# Recognizing a strand and its flanks on a GNAT domain

An exposed β-strand poses a double problem for a binder. Its backbone offers hydrogen bonds that water can also satisfy, so selective recognition depends on fitting the surrounding nonpolar and charged side chains too. Such a site was addressed here on an acetyltransferase (GNAT) family domain-containing protein from Ditylenchus destructor. All structures and binding outcomes were computed rather than measured.

Target sequence: MMNFQVWPGIDTYTGVYCTFAFGAFIEEKADETTLEQLVGAIALNDVVPFRREEYTRILNDDAEKYGYITYFLTHPDTKYRGQGIGSNLYRKVLAEYKKRFKRNKYGLFLDVGQRKLEQKKMYEHLGLRKVGEFGYGESDVDDVYAITWNTS

Starting minibinder: MKLKIYIYEIGDLEDLISKVKNPEIREELREALEEFREAEREGDDWKAVKIALLIIEIAKKYREE

Co-folded model of the target and the binder:
């Protein structure tokens, strides 16, 4: 779980910010109408809104050179598995991000709870790699996953 | 299965809501933003995402220009 304002310790309500997002829907026909079911979402901030010094240390590079994925969710119901929803969303966000920022950005990163093994497998499948970890206390540890590319 | 993917231009959700001129709709969106924050605190990511996308759709529909 992520938002761009504060994690952990959300202590202000200044609002949720992200630069853009993609939502994925499946159309289902019921009689004469088309219904849409949300089956995934991915959201990106062009600059991470918190813990920039910590992420700079973890990335071993200026965190402002990287986009930050704040949400990356696919519907948990198994009937939607195996349909490429996550990879389609990731390709969309990556293409849009590169289109908007290709000369000024070096990659993308996200954080994920250390115990979220299925999500981490998905990130590795998409080409992200663990670059560090970040603790909020004794039991709350997030892994930081990143992908980098040559901007020159 | 027919997958449709939409792009959402987002900024600060509070800023987006503040630009809605209809005060009744603006207040409803502020209540939805509080529901979004509650869903985030509860770890209900699906509910949070659904609410956020709904806020964006309504706020853009009722924004003057």
């Amino acid at each position: 779980m992520m938002n761009f304002q504060v994690w952990p310790g959300i202590d202000t309500y200044t609002g949720v910010y992200c630069t853009f997002a993609f939502g994925a829907f499946i159309e289902e026909k019921a009689d004469e109408t088309t219904l849409e079911q949300l089956v995934g979402a991915i959201a990106l901030n062009d600059v991470v809104p918190f813990r920039r010094e910590e992420y700079t240390r973890i990335l071993n590079d200026d965190a402002e050179k990287y986009g930050y994925i704040t949400y990356f969710l696919t519907h948990p119901d198994t009937k939607y598995r195996g349909q490429g929803i996550g990879s389609n969303l990731y390709r969309k966000v990556l293409a849009e991000y590169k289109k908007r920022f290709k000369r000024n950005k070096y990659g993308l990163f996200l954080d994920v709870g250390q115990r979220k093994l299925e999500q981490k497998k998905m990130y590795e499948h998409l080409g992200l790699r663990k670059v560090g970890e970040f603790g909020y206390g004794e039991s709350d540890v997030d892994d930081v996953y990143a992908i980098t590319w040559n901007t020159s | 299965m027919k997958l449709k993917i939409y792009i959402y231009e987002i900024g600060d959700l509070e800023d987006l809501i503040s630009k809605v001129k209809n005060p009744e709709i603006r207040e409803e969106l502020r209540e939805a933003l509080e529901e979004f924050r509650e869903a985030e605190r509860e770890g209900d990511d699906w509910k949070a995402v659904k609410i956020a996308l709904l806020i964006i759709e309504i706020a853009k529909k009722y924004r003057e220009e």

The 65-residue binder paired its strand with the target's A21 to F25 segment and added contacts from its helices. Each mutant was made from the running best and compared with it.

## 1. Position 2

The mutation was K to M at position 2, a strand residue that grazed target F25, I26 and E27. It was probably a neutral change and was not kept. Methionine made the same faint contacts, suggesting that the charge mattered little.

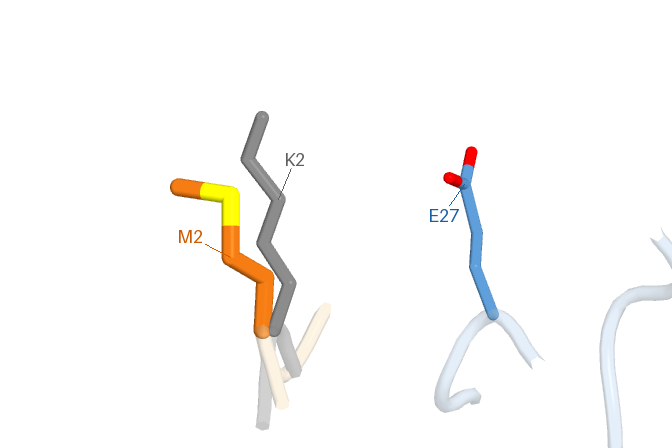
K to M at position 2 beside target E27, with the old side chain gray, the new one orange and target residues blue. In every panel, a dashed line is a polar contact in that particular model; the text follows the consensus of the predictions, so the two can differ.

## 2. Position 6

Y to K at position 6 replaced a strand tyrosine that paired with target G23 through the backbone, lay against F25 and hydrogen-bonded to E36. Here the mutation was predicted to keep binding steady, and it was set aside. Lysine retained the G23 and F25 contacts and formed a salt bridge with E36, apparently an even trade.

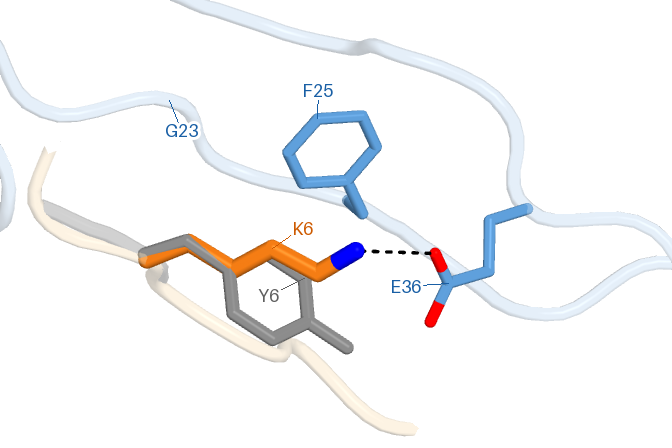
Y to K at position 6, with target G23, F25 and E36.

## 3. Positions 6, 10 and 49

This mutant combined Y to L at position 6, I to M at position 10 and V to S at position 49. The tyrosine had contacted target G23, F25 and E36, the loop isoleucine C18 and T19, and the helical valine Y71 and L73.

Predicted affinity declined from the running best, and no reliable pose emerged. Leucine cannot hydrogen-bond to E36 and serine offers little nonpolar surface, but neither explanation was isolated.

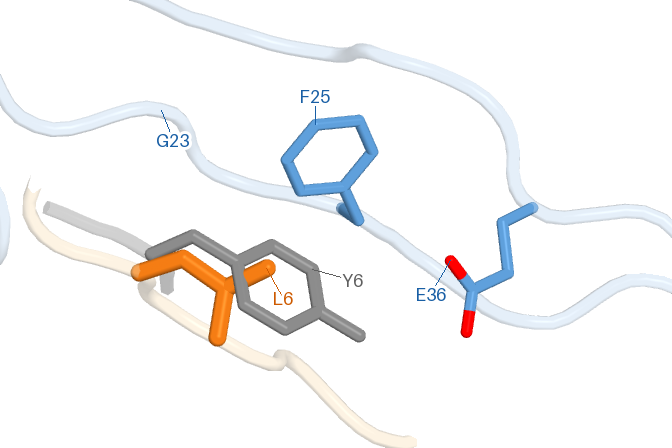
Y to L at position 6, with target G23, F25 and E36.

## 4. Position 37

R to I at position 37 altered a residue of the second helix with no persistent target contact. The mutant was probably a better binder and became the running best. Isoleucine only brushed target Y13, too little to explain the gain.

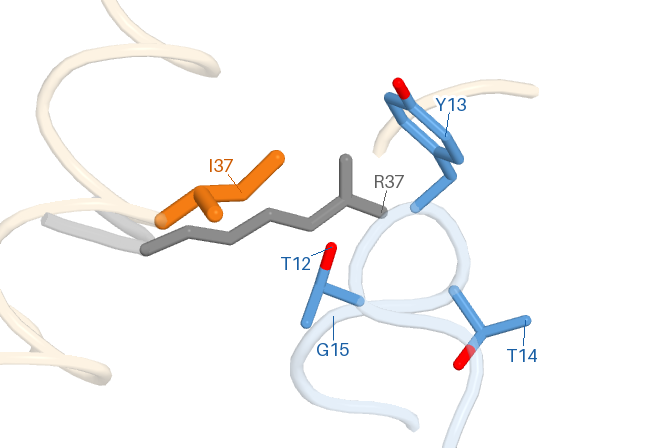
R to I at position 37, with target T12, Y13, T14 and G15.

## 5. Positions 5, 40 and 46

The mutations were I to M at position 5, E to Q at position 40 and W to Y at position 46. Binder I5 had nestled among target F22, A24, N88, L89 and K92. Binder E40 had touched target F4 and hydrogen-bonded to Y71, while binder W46 had covered target L38 to G40 and L73 to H75.

Together they were predicted to lower binding, and the pose was uncertain. Disturbing several anchors at once may have been too much.

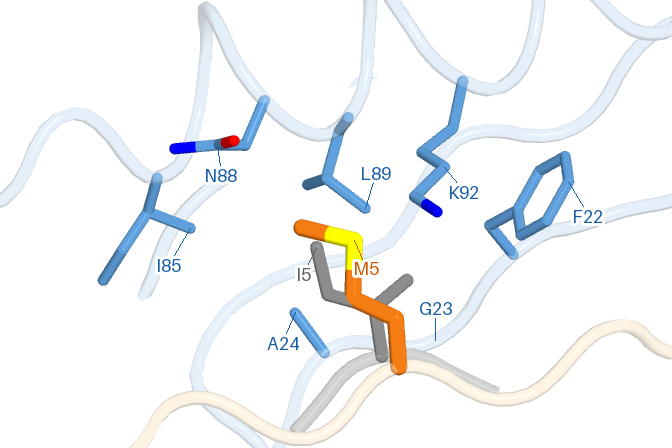
I to M at position 5, with target F22, G23, A24, I85, N88, L89 and K92.

## 6. Positions 3, 9 and 10

L to Q at position 3 accompanied E to A at position 9 and I to M at position 10. The leucine had rested on target I26, I85 and N88, the glutamate had formed a salt bridge with R100, and the isoleucine had met C18 and T19.

Predicted affinity fell far below the running best, with no trustworthy pose. Losing nonpolar packing and an ion pair at opposite ends of the strand plausibly loosened it, though individual costs were unknown.

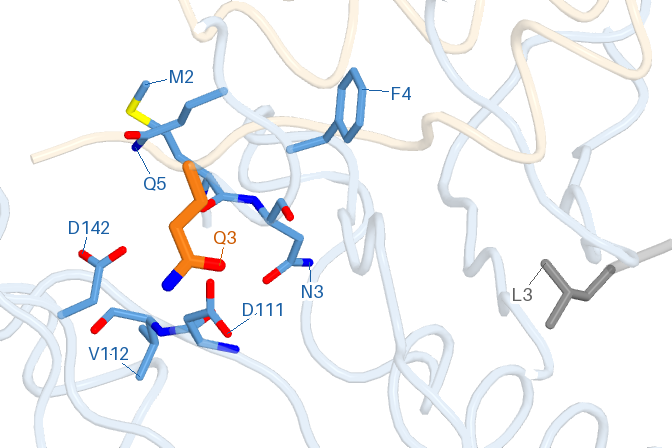
L to Q at position 3, laid onto the earlier design's pose, with target M2, N3, F4, Q5, D111, V112 and D142.

## 7. Position 14

E to R at position 14 reversed the charge of a first-helix residue that skimmed target Y13. The result was probably a better binder, and the mutation was carried forward. Arginine lightly touched target Y13 and V16 but formed no salt bridge, leaving the benefit unexplained.

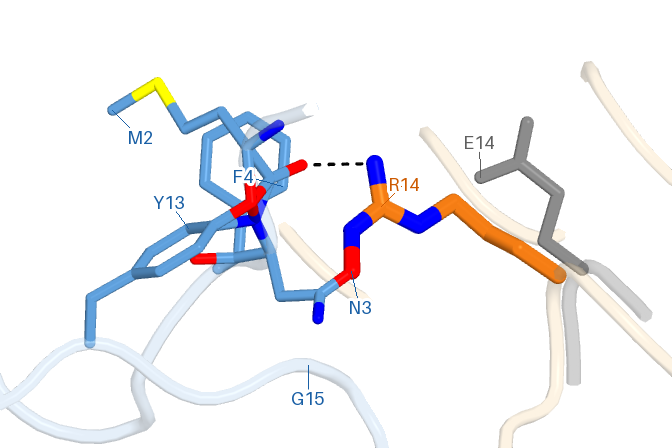
E to R at position 14, with target M2, N3, F4, Y13 and G15.

## 8. Positions 7, 49 and 52

This mutant carried I to Q at position 7, V to M at position 49 and A to M at position 52. The strand isoleucine had lain against target F22 and E96, and the valine against Y71 and L73. The alanine, also in the third helix, had no lasting contact.

Here the combination was predicted to lower binding. Yet binder Q7 gained a hydrogen bond to target E96, M49 reached target A41, and M52 grazed target G15 and Y71. The added contacts may have carried a cost in fit.

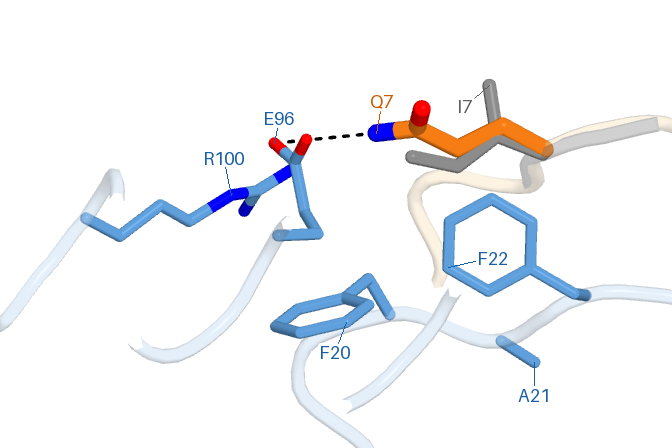
I to Q at position 7, with target F20, A21, F22, E96 and R100.

## 9. Position 5

I to F at position 5 enlarged the side chain lodged among target F22, A24, N88, L89 and K92. Predicted affinity showed no real departure from the running best, which stood. The ring kept these neighbors except F22, and binder L3 lost target N88. The pocket seemed to accept bulk without rewarding it.

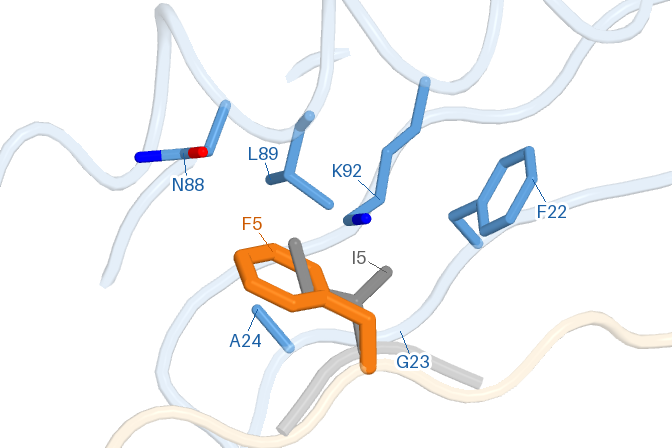
I to F at position 5, with target F22, G23, A24, N88, L89 and K92.

## 10. Position 49

V to M at position 49 was made alone, where valine had sat against target Y71 and L73. The mutant was probably a worse binder. Methionine kept both contacts and added target A41, but its longer, flexible chain may have crowded a space suited to valine. This could also account for mutant 8.

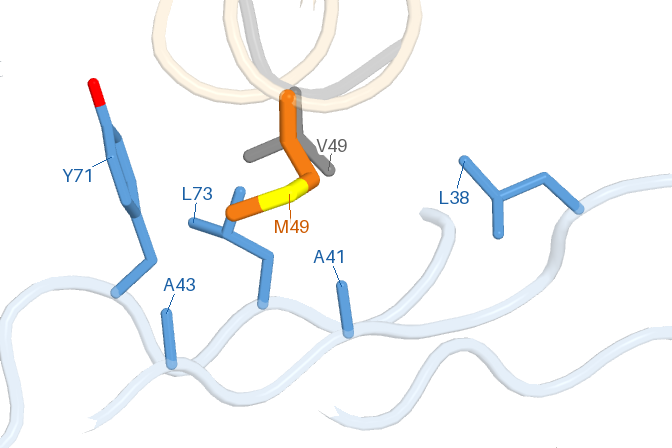
V to M at position 49, with target L38, A41, A43, Y71 and L73.

## 11. Positions 2, 5 and 48

K to R at position 2 joined I to F at position 5 and A to S at position 48. The lysine had brushed target F25 to E27, the isoleucine had occupied the pocket beside F22, and the helical alanine had grazed Y71.

The set was predicted to lower binding. Its contact changes matched those of the neutral mutant 9, so they did not explain the decline. Suspicion fell on the arginine, the serine or the combination.

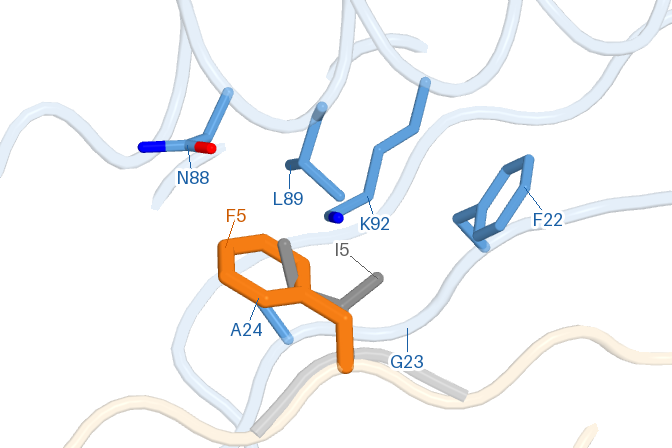
I to F at position 5, with target F22, G23, A24, N88, L89 and K92.

## 12. Positions 3, 6 and 13

The mutations were L to I at position 3, Y to K at position 6 and L to M at position 13. Binder L3 had touched target I26 and N88, and binder Y6 target G23, F25 and E36. In the first helix, binder L13 had met target V16 through both packing and a backbone hydrogen bond.

Predicted affinity improved over the running best, and all three were kept. Binder I3 traded target N88 for nonpolar I85, K6 formed a salt bridge with target E36, and M13 retained target V16. Binder Y8 also settled against target F25. Closer strand packing may have helped, but no single mutation could be credited.

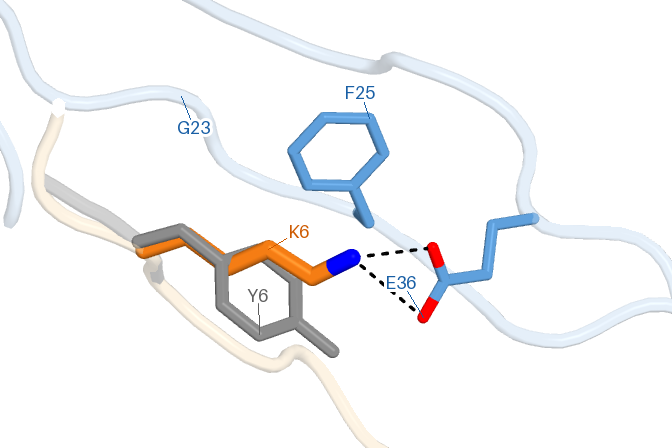
Y to K at position 6, with target G23, F25 and E36.

## 13. Positions 7, 45 and 52

This mutant combined I to Q at position 7, D to L at position 45 and A to M at position 52. The isoleucine had contacted target F22 and E96, the third-helix aspartate Y71 and L73, and the alanine nothing consistently.

It was probably a better binder and became the running best. Binder Q7 hydrogen-bonded to target E96, L45 rested on target L73, and both M52 and F36 met target Y71. Removing a charge from this nonpolar patch plausibly helped. Unlike mutant 8, this design also retained binder V49.

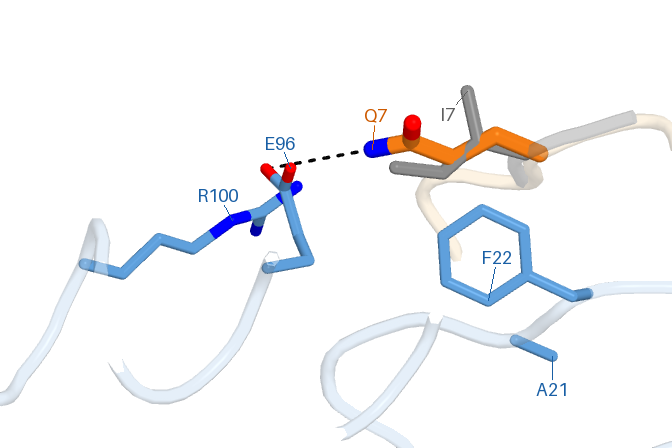
I to Q at position 7, with target A21, F22, E96 and R100.

## 14. Position 46

W to L at position 46 shrank a third-helix residue spanning target L38, V39 and L73 to P76. Here the mutation was predicted to keep binding steady, and tryptophan stayed. Leucine reached only target L38, L73 and H75, while binder L45 and V49 lost target L73. The broad indole coverage was apparently dispensable.

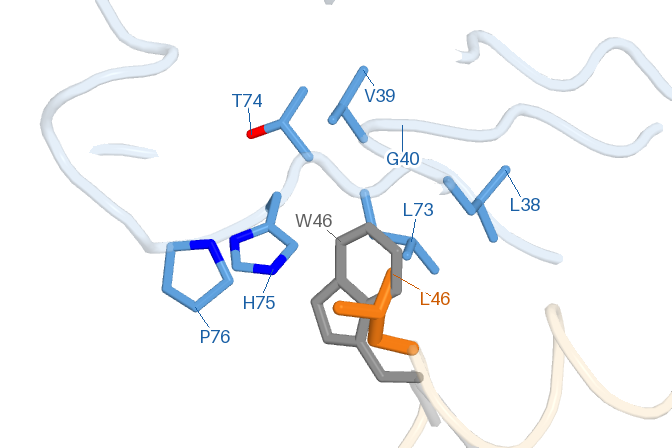
W to L at position 46, with target L38, V39, G40, L73, T74, H75 and P76.

## 15. Positions 13, 49 and 53

M to L at position 13 came with V to M at position 49 and L to M at position 53. The old residues had contacted target V16, target Y71 and L73, and target L38, respectively.

Predicted affinity declined from the running best. The new methionines at 49 and 53 reached target A41 and G23, but binder hydrogen bonds from position 13 to target V16 and from Q7 to target E96 disappeared. Methionine at 49, unfavorable alone, was the likeliest cause.

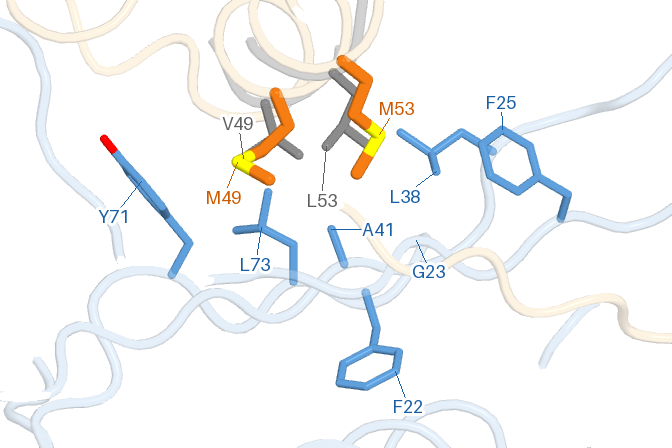
V to M at position 49 and L to M at position 53, with target F22, G23, F25, L38, A41, Y71 and L73.

## 16. Position 21

K to L at position 21 changed a loop residue away from the interface. It was probably a neutral change and was not retained. Leucine likewise found no target partner, which presumably explained the indifference.

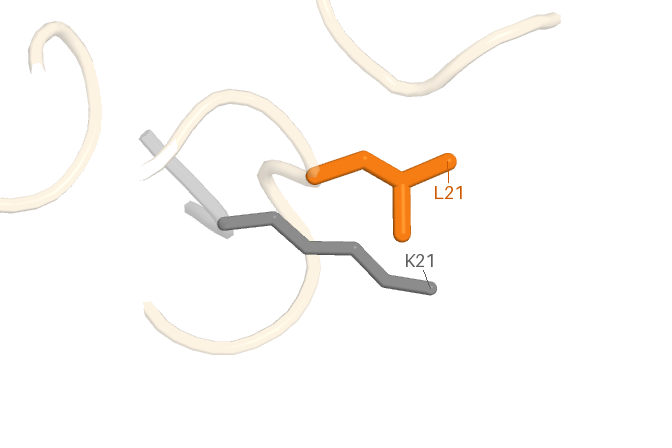
K to L at position 21, with no target residue close enough to be drawn.

## 17. Position 5

I to F at position 5 was repeated on the newer background, where isoleucine still touched target F22, A24, N88, L89 and K92. The mutation was predicted to keep binding steady, and isoleucine remained. The ring again lost F22, while binder K4 gained a salt bridge to target E36, apparently without net benefit.

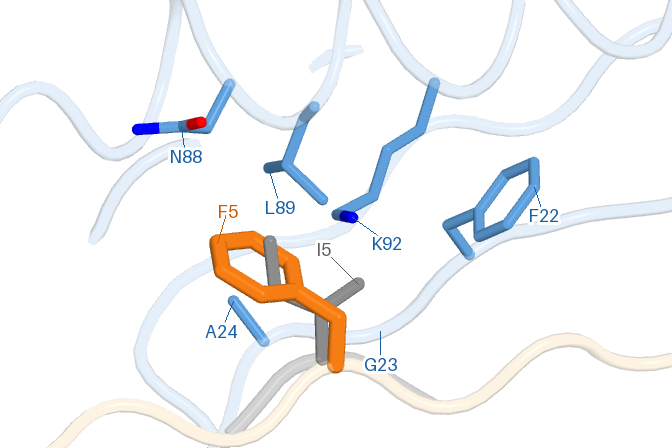
I to F at position 5, with target F22, G23, A24, N88, L89 and K92.

## The resulting design

The overall best was mutant 13, which also inherited the mutations of mutants 4, 7 and 12. It had a confidently modelled interface and was predicted to bind far better than the start.

Final sequence: MKIKIKQYEIGDMRDLISKVKNPEIREELREALEEFIEAEREGDLWKAVKIMLLIIEIAKKYREE

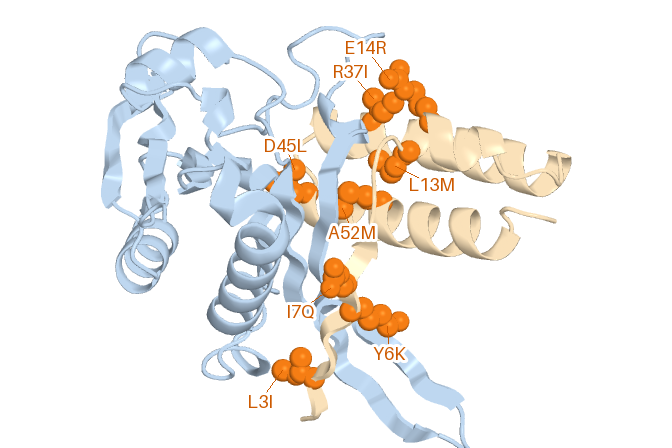
The final complex, with the target pale blue, the binder pale orange and side chains that differ from the start as orange spheres.

## What this target wants from a binder

The predictions favored backbone pairing from binder positions 2 to 13 along target E27 to V16. Nonpolar side chains at binder positions 3, 5 and 10 covered target I85, the pocket by L89, and C18, with isoleucine or phenylalanine serving at 5. Polar partners met the target's charges: lysine or tyrosine at 6 for E36, glutamine at 7 for E96, and glutamate at 9 for R100, although that glutamate also lay near the like-charged E96.

Over target L38, Y71 and L73, the favored helical face was largely nonpolar. It comprised binder F36, L45, W46 (or leucine), a compact V49, M52 and L53, with E40 hydrogen-bonding to target Y71. Arginine at 14 and isoleucine at 37 were each favored, for reasons their contacts did not reveal.

The clearest thing to avoid was methionine at 49, which added contact yet lowered predicted affinity. Changing several anchors together was also risky, especially when the set stripped nonpolar packing and a salt bridge from the strand.